# Designing an antibody against ribosomal protein bS18

The target is bS18, a protein of the small ribosomal subunit. The site comprises one face of a helix and neighbouring loops.

Target sequence: MTYFRKRLSPIKPGEPIDYKDVELLRKFITERGKILPRRITGLTSQQQRALTRSIKRARLLALLPFVNKEG

Starting antibody Fv: VH: QVQLVQSGAEVKKPGASVKVSCKASGYNFAEYLINWMRQAPGQGLEWMGWIILDYGEKTYADKFQGRVTFTLDTSISTAYMELSRLRSDDTAVYYCARNLGDGTGLKYWGQGTLVTVSS VL: DVVMTQSPLSLPVTLGQPASISCRSSQSLLLSYGYTSLHWYLQKPGQSPQLLIYLVSNRLSGVPDRFSGSGSGTDFTLKISRVEAEDVGVYYCMQILNGRITFGQGTKLEIK

Computed backbone of the complex, before any changes:
Amino acid sequence: MTYFRKRLSPIKPGEPIDYKDVELLRKFITERGKILPRRITGLTSQQQRALTRSIKRARLLALLPFVNKEG
Amino acid sequence: QVQLVQSGAEVKKPGASVKVSCKASGYNFAEYLINWMRQAPGQGLEWMGWIILDYGEKTYADKFQGRVTFTLDTSISTAYMELSRLRSDDTAVYYCARNLGDGTGLKYWGQGTLVTVSS
Amino acid sequence: DVVMTQSPLSLPVTLGQPASISCRSSQSLLLSYGYTSLHWYLQKPGQSPQLLIYLVSNRLSGVPDRFSGSGSGTDFTLKISRVEAEDVGVYYCMQILNGRITFGQGTKLEIK
């Protein structure tokens, strides 16, 4: 029995990740804006890299927040 | 140190096109976007659009849609803005700018390029 | 597009006195996750614009602490607690919403 069922598996294999899809991308960042690690996302290595690029691009366009580290 | 160096001043006639360059240094060119702005003499700043360098995607402000084109030459870390069908009210200083690494504020600005459109 | 309206457009100030510049947006700049992409710039005579305040209230490194930003939603303010001669220039607010940028008209600060 898989104890950690696909927690955030809204991305099908082979589907492109759209950096403008804020609702999708928001699922993969913390409240402080940090990108979730692959062990939590359950994505393939290729998907995780595409997700990371998409989130970083969305940040540049003010669609997602940057990481809130200090004041 | 991040620097954006723009091409020199240009004088154009109405109906012509102008292509302004913005050469970047001191950072990984592919990881950021370039915004283009202009400022007519004695007037405020006006956003023209941006281009995402790694992806090549671009957005133009509605006012310039159909007249402006952004392009890249990644081999020389240079972004270009071309404005066609020039008219006298396109006379302005044109700027390129890059955002903060951890924010959306435009920290790094080129020195500006004066484009004068006169008959 | 989001319209950014600054007031006043001309701001003569006596040296050492406070100054306040208002910036209002035609729609809320507050995003669902609490992020507000509203920034302030100073353009000194003959220079490119320089970033002063980012994300409403964060001073860029090297900006004097007499500058402060505040506001939320549609109403934003830049304050200078004591105006100095080097503060002369045109101040702009700038917003980013859905990847699109607009500037306020500018506020020209002069020493009277």

Numbering runs sequentially along each chain, without an antibody scheme. Binder residues are marked heavy or light; unmarked residues belong to the target. The template is the best design so far. All structures and outcomes here are computed, not measured.

## 1. Heavy Y55I, heavy G101N, light L60A

Heavy Tyr55 rests against the target's Arg57, heavy Gly101 grazes Phe66, and light Leu60 makes no lasting contact. Does this mutant bind better or worse than the starting design?

Prediction: Better, and it becomes the template. Heavy Ile55 only brushes Tyr19 and Arg57, heavy Asn101 still grazes Phe66, and light Ala60 stays clear. These contacts do not explain the gain.

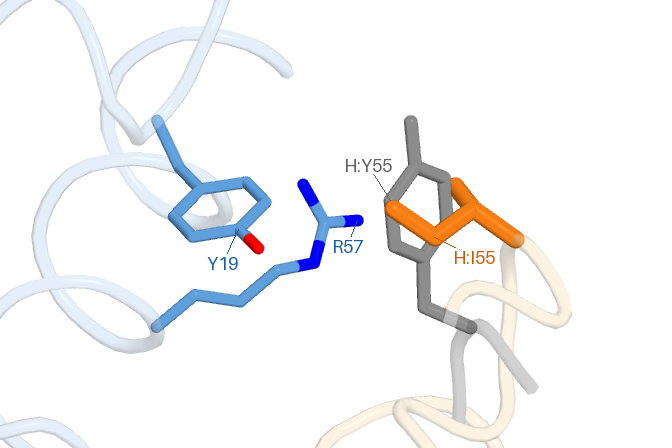
Heavy Y55I beside Tyr19 and Arg57, with the old side chain gray, the new one orange and target residues blue. In every panel, a dashed line is a polar contact in that particular model; some don't hold up in repeat predictions, and the text doesn't count them.

## 2. Heavy D54L, light Y35R, light G99V

Heavy Asp54 forms a salt bridge with Arg57, light Tyr35 lies against Ala62, and light Gly99 shares a backbone hydrogen bond with Leu61. With these mutations, is binding tightened or loosened?

Prediction: Greatly loosened, by the look of it, and the template stays. The mutant cannot be placed reliably on the target. Losing the salt bridge, adding positive charge near a basic surface and crowding a backbone contact could each contribute.

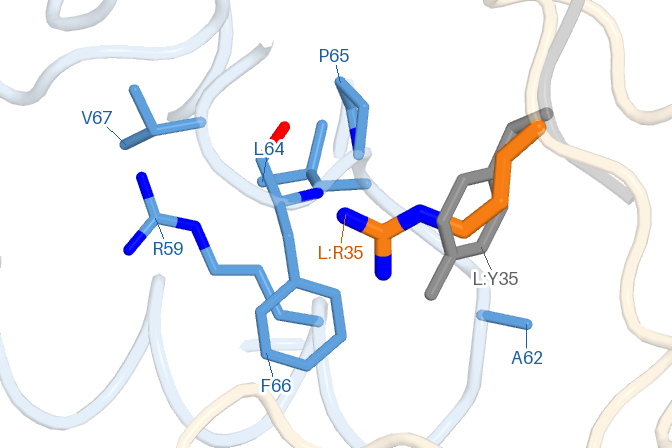
Light Y35R, overlaid on the template's pose, near Arg59, Ala62 and Pro65.

## 3. Heavy I55E, heavy D102S, light Y33S

Heavy Ile55 brushes Tyr19 and Arg57, heavy Asp102 grazes Phe66, and light Tyr33 sits against Arg26 and Pro65. For binding, should these mutations be kept or tossed?

Prediction: Toss them; modelled binding worsens. No dependable bound structure emerges. Serine probably cannot cover the surface that the tyrosine ring does, though either heavy mutation may share the blame.

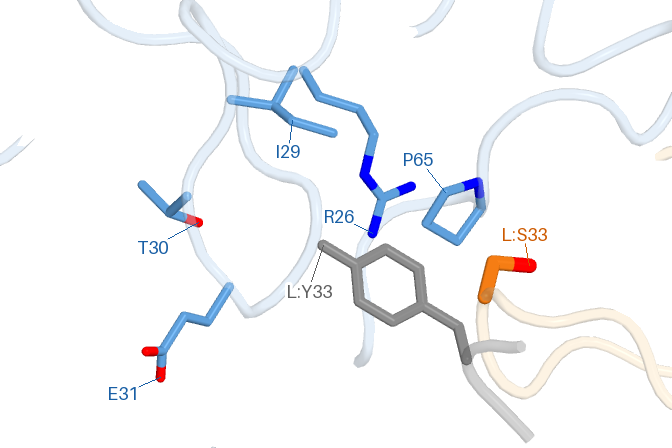
Light Y33S, overlaid on the template's pose, near Arg26, Glu31 and Pro65.

## 4. Heavy Y32M, light Y33Q

Heavy Tyr32 just reaches Leu60, while light Tyr33 meets Arg26 and Pro65. Is this mutant an improvement over the template?

Prediction: No, it is on par, and the template stays. Heavy Met32 loses touch with the target, light Gln33 contacts Glu31 instead, and light Ile96 gains Leu61. The new contacts may offset those lost with the rings.

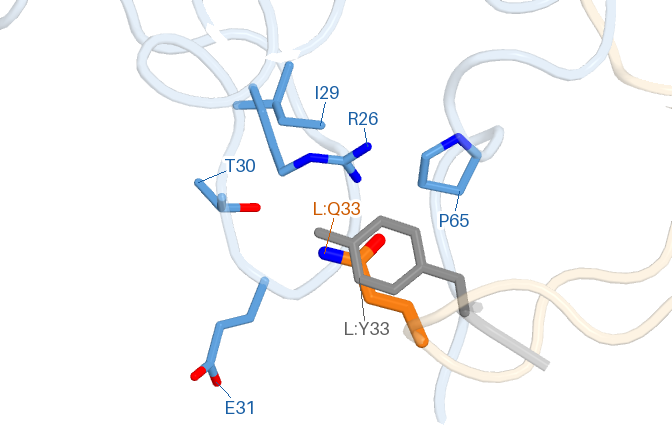
Light Y33Q near Arg26, Glu31 and Pro65.

## 5. Heavy T104A, light A60L

Heavy Thr104, in CDR-H3, presses against Ala62. Light Ala60, which reverts here to leucine, has no target partner. Do these mutations leave binding better or worse?

Prediction: Better in the model, so both carry forward. Heavy Ala104 keeps the Ala62 contact, light Leu60 stays clear, and light Tyr54 and light Leu55 now meet Phe66. A smaller, nonpolar side chain may let the surfaces settle closer, but neither mutation is tested alone.

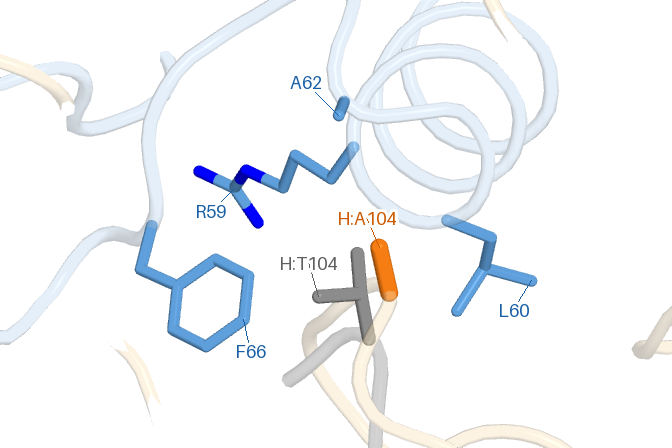
Heavy T104A near Leu60, Ala62 and Phe66.

## 6. Heavy D54E, heavy G103N, light Y35N

Heavy Asp54 pairs with Arg57, heavy Gly103 skims Arg59, Leu60 and Phe66, and light Tyr35 covers Ala62, Pro65 and Phe66. Does binding tighten or loosen?

Prediction: It is computed to loosen sharply, and the template stays. Heavy Glu54 bridges both Arg53 and Arg57, both new asparagines meet Phe66, and light Asn35 hydrogen-bonds to Asn68. However, heavy Tyr32 leaves Leu60, heavy Asn99 loses its bond to that residue's backbone, and heavy Ala104 leaves Ala62. These central losses may outweigh the gains.

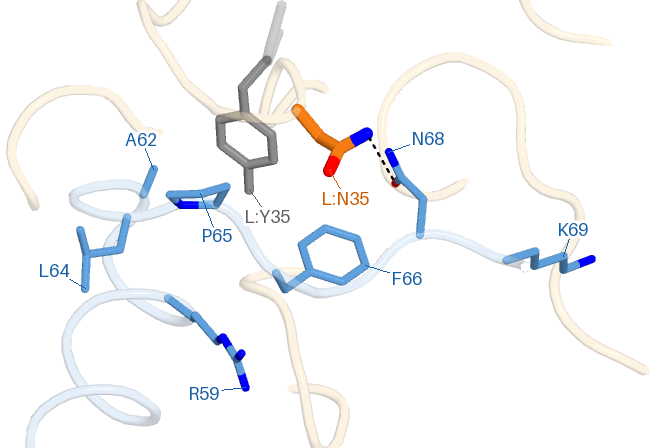
Light Y35N near Ala62, Pro65, Phe66 and Asn68.

## 7. Heavy D54E, heavy N99Y, heavy G103W

Heavy Asp54 pairs with Arg57, heavy Asn99 touches Leu60 and hydrogen-bonds to its backbone, and heavy Gly103 skims the same area. Keep or toss?

Prediction: Toss; expected binding is far worse. The mutant finds no convincing placement. Two large rings in CDR-H3 may crowd the helix, and the longer acid may add strain.

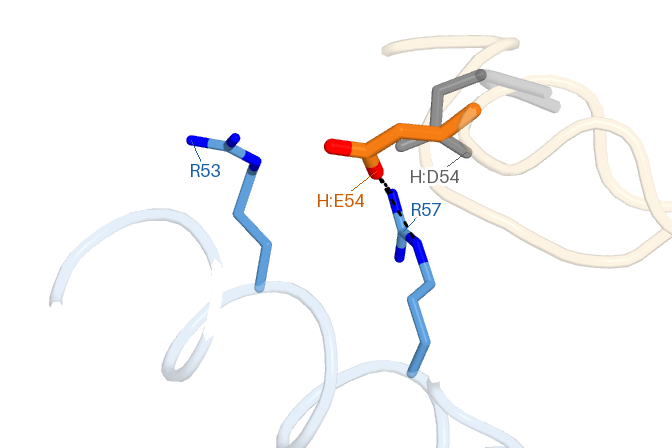
Heavy D54E beside Arg53 and Arg57.

## 8. Heavy I52N, light Y35E, light S37I

Heavy Ile52, in CDR-H2, lies against Tyr19 and Arg57. In CDR-L1, light Tyr35 covers Ala62, Pro65 and Phe66, and light Ser37 grazes Ala62. Does this mutant improve on the template?

Prediction: No, it is a large step backward and is dropped. Its bound arrangement is uncertain. Putting polar or charged groups in place of two largely nonpolar contacts is a plausible cause, as is added bulk near Ala62.

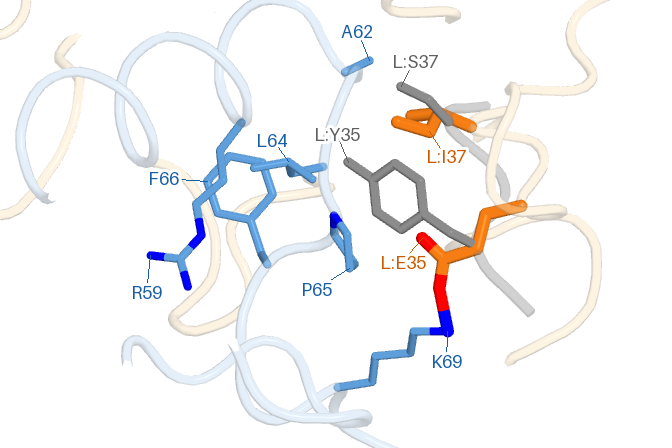
Light Y35E and light S37I near Ala62, Pro65 and Phe66.

## 9. Heavy E31D, heavy G103N

Heavy Glu31, in CDR-H1, just reaches Leu60, and heavy Gly103 skims Arg59, Leu60 and Phe66. Does the mutant bind better or worse than the template?

Prediction: Worse, as modelled, so the template stays. Heavy Asp31 remains marginal. Heavy Asn103 settles against Phe66 and light Gly99 regains its bond to Leu61, but heavy Ala104 leaves Ala62 and light Tyr54 leaves Phe66. The asparagine may displace its neighbours in this version of the loop, though its effect is not isolated.

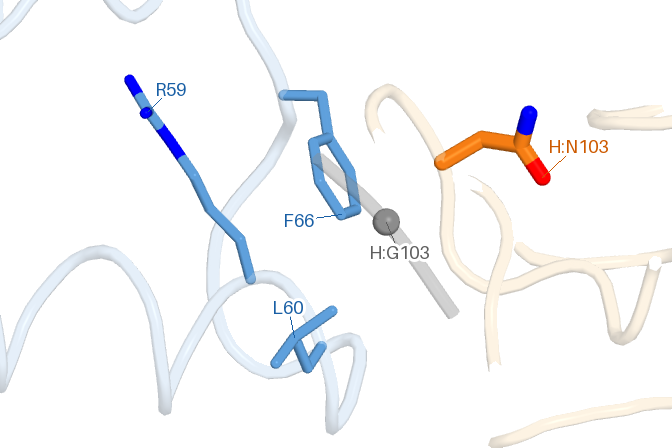
Heavy G103N near Arg59, Leu60 and Phe66.

## 10. Heavy E31L

Heavy Glu31 has only a glancing contact with Leu60. With leucine here, is binding tightened or loosened?

Prediction: Seemingly neither, and the template stays. Heavy Leu31 touches Leu60 just as faintly, so the position is probably too peripheral for a hydrophobic side chain to help.

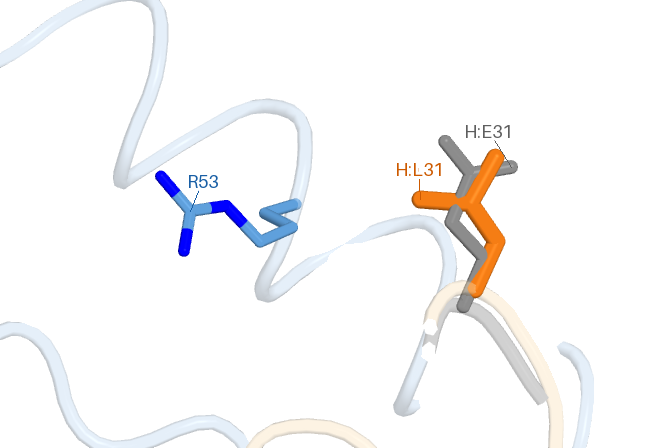
Heavy E31L near Arg53.

## 11. Heavy Y32I, heavy I52Y, light S32A

Heavy Tyr32 rests on Leu60, heavy Ile52 meets Tyr19 and Arg57, and light Ser32 grazes Arg26. Are these mutations ones to keep or toss?

Prediction: Either; computed binding is about unchanged, and the template stays. Heavy Tyr52 keeps both partners, adds Leu60 and hydrogen-bonds to the Arg57 backbone, while the light chain gains contacts with Leu61 and Ala62. Heavy Ile32 falls out of contact, and heavy Leu33, heavy Asn99 and heavy Ala104 also lose interactions. Gains and losses appear to cancel.

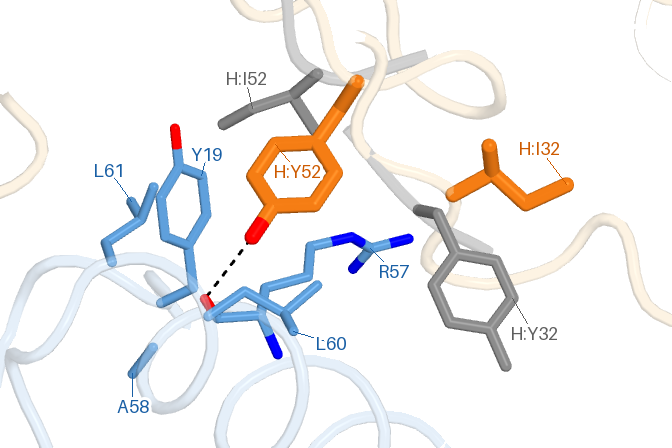
Heavy I52Y and heavy Y32I near Tyr19, Arg57 and Leu60.

## 12. Heavy I52W, light L55I

Heavy Ile52 touches Tyr19 and Arg57, and light Leu55, in CDR-L2, touches Phe66. Is this mutant an improvement?

Prediction: No, it is level with the template, which stays. Heavy Trp52 spreads over Arg57, Leu60 and Leu61, heavy Ile55 takes up Tyr19, and light Ile55 keeps Phe66. Heavy Asn99 lets go of Leu60, which may cancel any benefit from the larger ring.

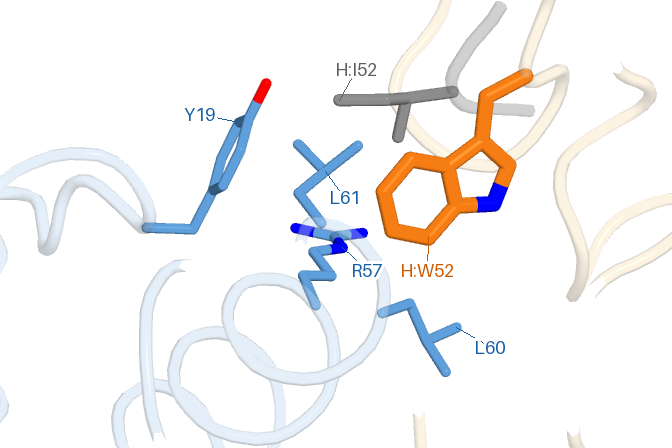
Heavy I52W near Tyr19, Arg57, Leu60 and Leu61.

## 13. Heavy I52R

Heavy Ile52 offers a nonpolar surface to Tyr19 and Arg57. Does arginine leave binding better or worse?

Prediction: Far worse in the model, with no trustworthy bound structure, so the template stays. Since tyrosine and tryptophan are tolerated here, size alone is an unlikely cause. Repulsion from Arg57 fits better.

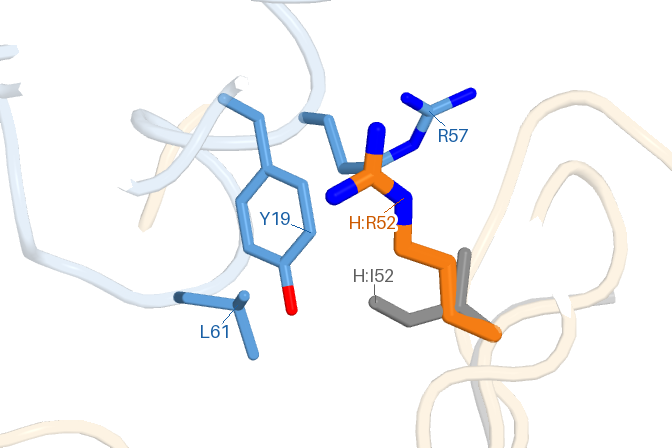
Heavy I52R, overlaid on the template's pose, near Tyr19, Arg57 and Leu61.

## 14. Heavy L100A, heavy G103N, heavy G105A

Within CDR-H3, heavy Leu100 leans on Phe66, heavy Gly103 skims Arg59, Leu60 and Phe66, and heavy Gly105 has no partner. Do these mutations tighten or loosen binding?

Prediction: They are expected to tighten it, and all three join the template. Neither alanine contacts the target, and heavy Asn103 only grazes Phe66. Light Gly99 regains its Leu61 bond, while heavy Asn99 leaves Leu60 and light Tyr54 leaves Phe66. Contacts alone do not explain the gain. Heavy G103N also appears in the poorer mutants 6 and 9, so the loop's overall shape may matter.

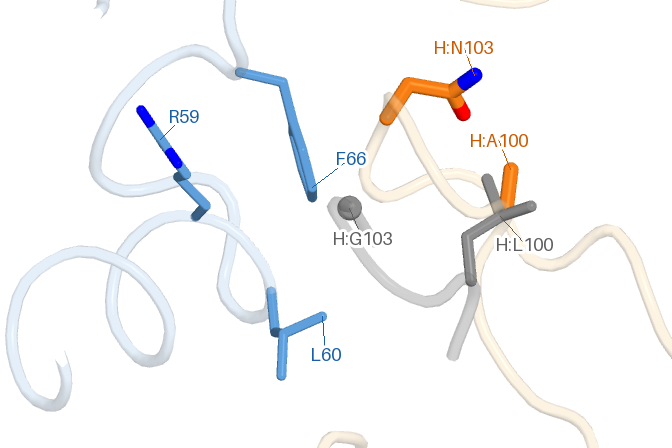
Heavy G103N and heavy L100A near Arg59, Leu60 and Phe66.

## 15. Heavy E57R, light Y54H, light N98L

Heavy Glu57 lies against Tyr19 and hydrogen-bonds to it. Light Tyr54, in the framework, now has no partner, and light Asn98 grazes Leu63. Keep or toss?

Prediction: Toss; modelled binding weakens. Light Leu98 makes fuller contact with Leu63, light His54 stays clear, and light Tyr35 loses Leu64. Heavy Arg57 gives up the Tyr19 bond and brings positive charge close to Lys20, the likeliest cause among these changes.

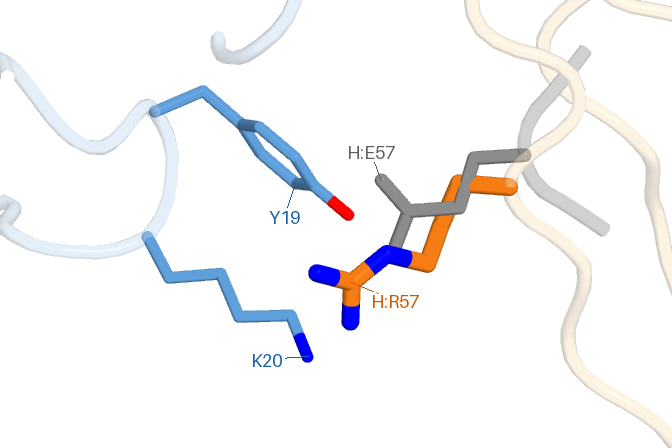
Heavy E57R beside Tyr19 and Lys20.

## 16. Heavy D54N, light S32T, light N98D

Heavy Asp54 pairs with Arg57, light Ser32 now hydrogen-bonds to Arg26, and light Asn98 grazes Leu63. Does this mutant improve on the template?

Prediction: No, it is a major setback and is dropped. Heavy Asn54 and light Thr32 merely brush their partners, and light Asp98 skims Leu61 and Leu63. Asparagine has aspartate's shape without its charge, so the lost salt bridge is a strong suspect, alongside the lost hydrogen bond.

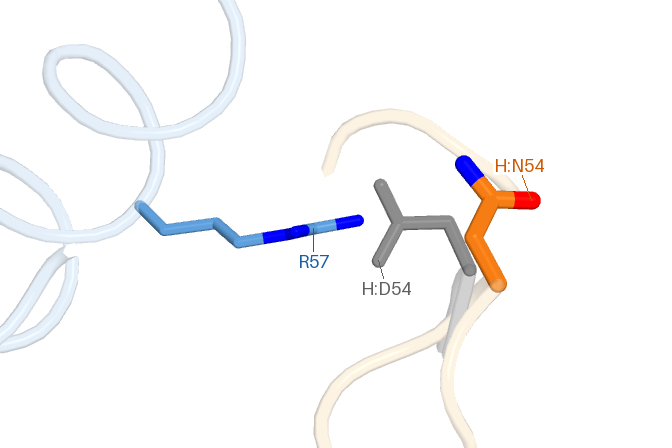
Heavy D54N beside Arg57.

## 17. Light Y35N

Light Tyr35 now covers Ala62, Leu64 and Pro65. Does this mutation alone leave binding better or worse?

Prediction: Better, as computed, and it is kept. Light Asn35 has no lasting contact, but light Tyr33 leaves Arg26 and hydrogen-bonds to the Ala62 backbone, and heavy Asn99 recovers its hold on Leu60. Removing the ring may let these residues seat more closely. Two of mutant 6's mutations have now proved acceptable, which casts suspicion on heavy D54E, although the templates differ.

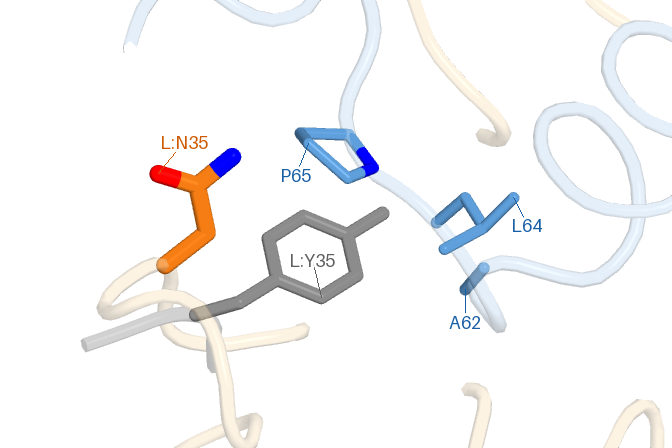
Light Y35N near Ala62, Leu64 and Pro65.

## What the target wants from a binder

Mutant 17 is the best design, predicted to bind far better than the start. It carries heavy Y55I, L100A, G101N, G103N, T104A and G105A, plus light Y35N.

Final design: VH: QVQLVQSGAEVKKPGASVKVSCKASGYNFAEYLINWMRQAPGQGLEWMGWIILDIGEKTYADKFQGRVTFTLDTSISTAYMELSRLRSDDTAVYYCARNANDNAALKYWGQGTLVTVSS VL: DVVMTQSPLSLPVTLGQPASISCRSSQSLLLSYGNTSLHWYLQKPGQSPQLLIYLVSNRLSGVPDRFSGSGSGTDFTLKISRVEAEDVGVYYCMQILNGRITFGQGTKLEIK

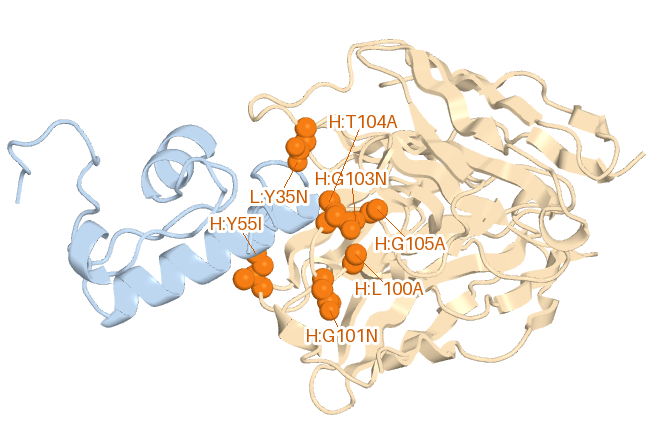
The whole final complex, with the target pale blue, the binder pale orange and side chains that differ from the start as orange spheres.

The predictions favor nonpolar and aromatic cover for Leu60, Leu61 and Ala62, supplied by heavy Tyr32, heavy Leu33, heavy Trp50, heavy Ala104 and light Ile96. Heavy Asn99, light Gly99 and light Tyr33 hydrogen-bond to the backbone of the same stretch, and the light Tyr33 ring extends the cover to Pro65.

Around this patch, they favor acids facing the target's basic residues: heavy Asp54 with Arg57, heavy Glu57 with Lys20 (and with Tyr19), and heavy Asp102 with Lys69. Every mutant that replaces heavy Asp54 fares far worse, although none changes it alone. Heavy position 52 suits an uncharged aliphatic or aromatic side chain.

Smaller side chains are favored in places, with alanines in CDR-H3 and, in the final setting, asparagine at light position 35. The predictions argue against positive charge at heavy positions 52 and 57 and, less directly, against charge at light position 35 or large rings at heavy positions 99 and 103.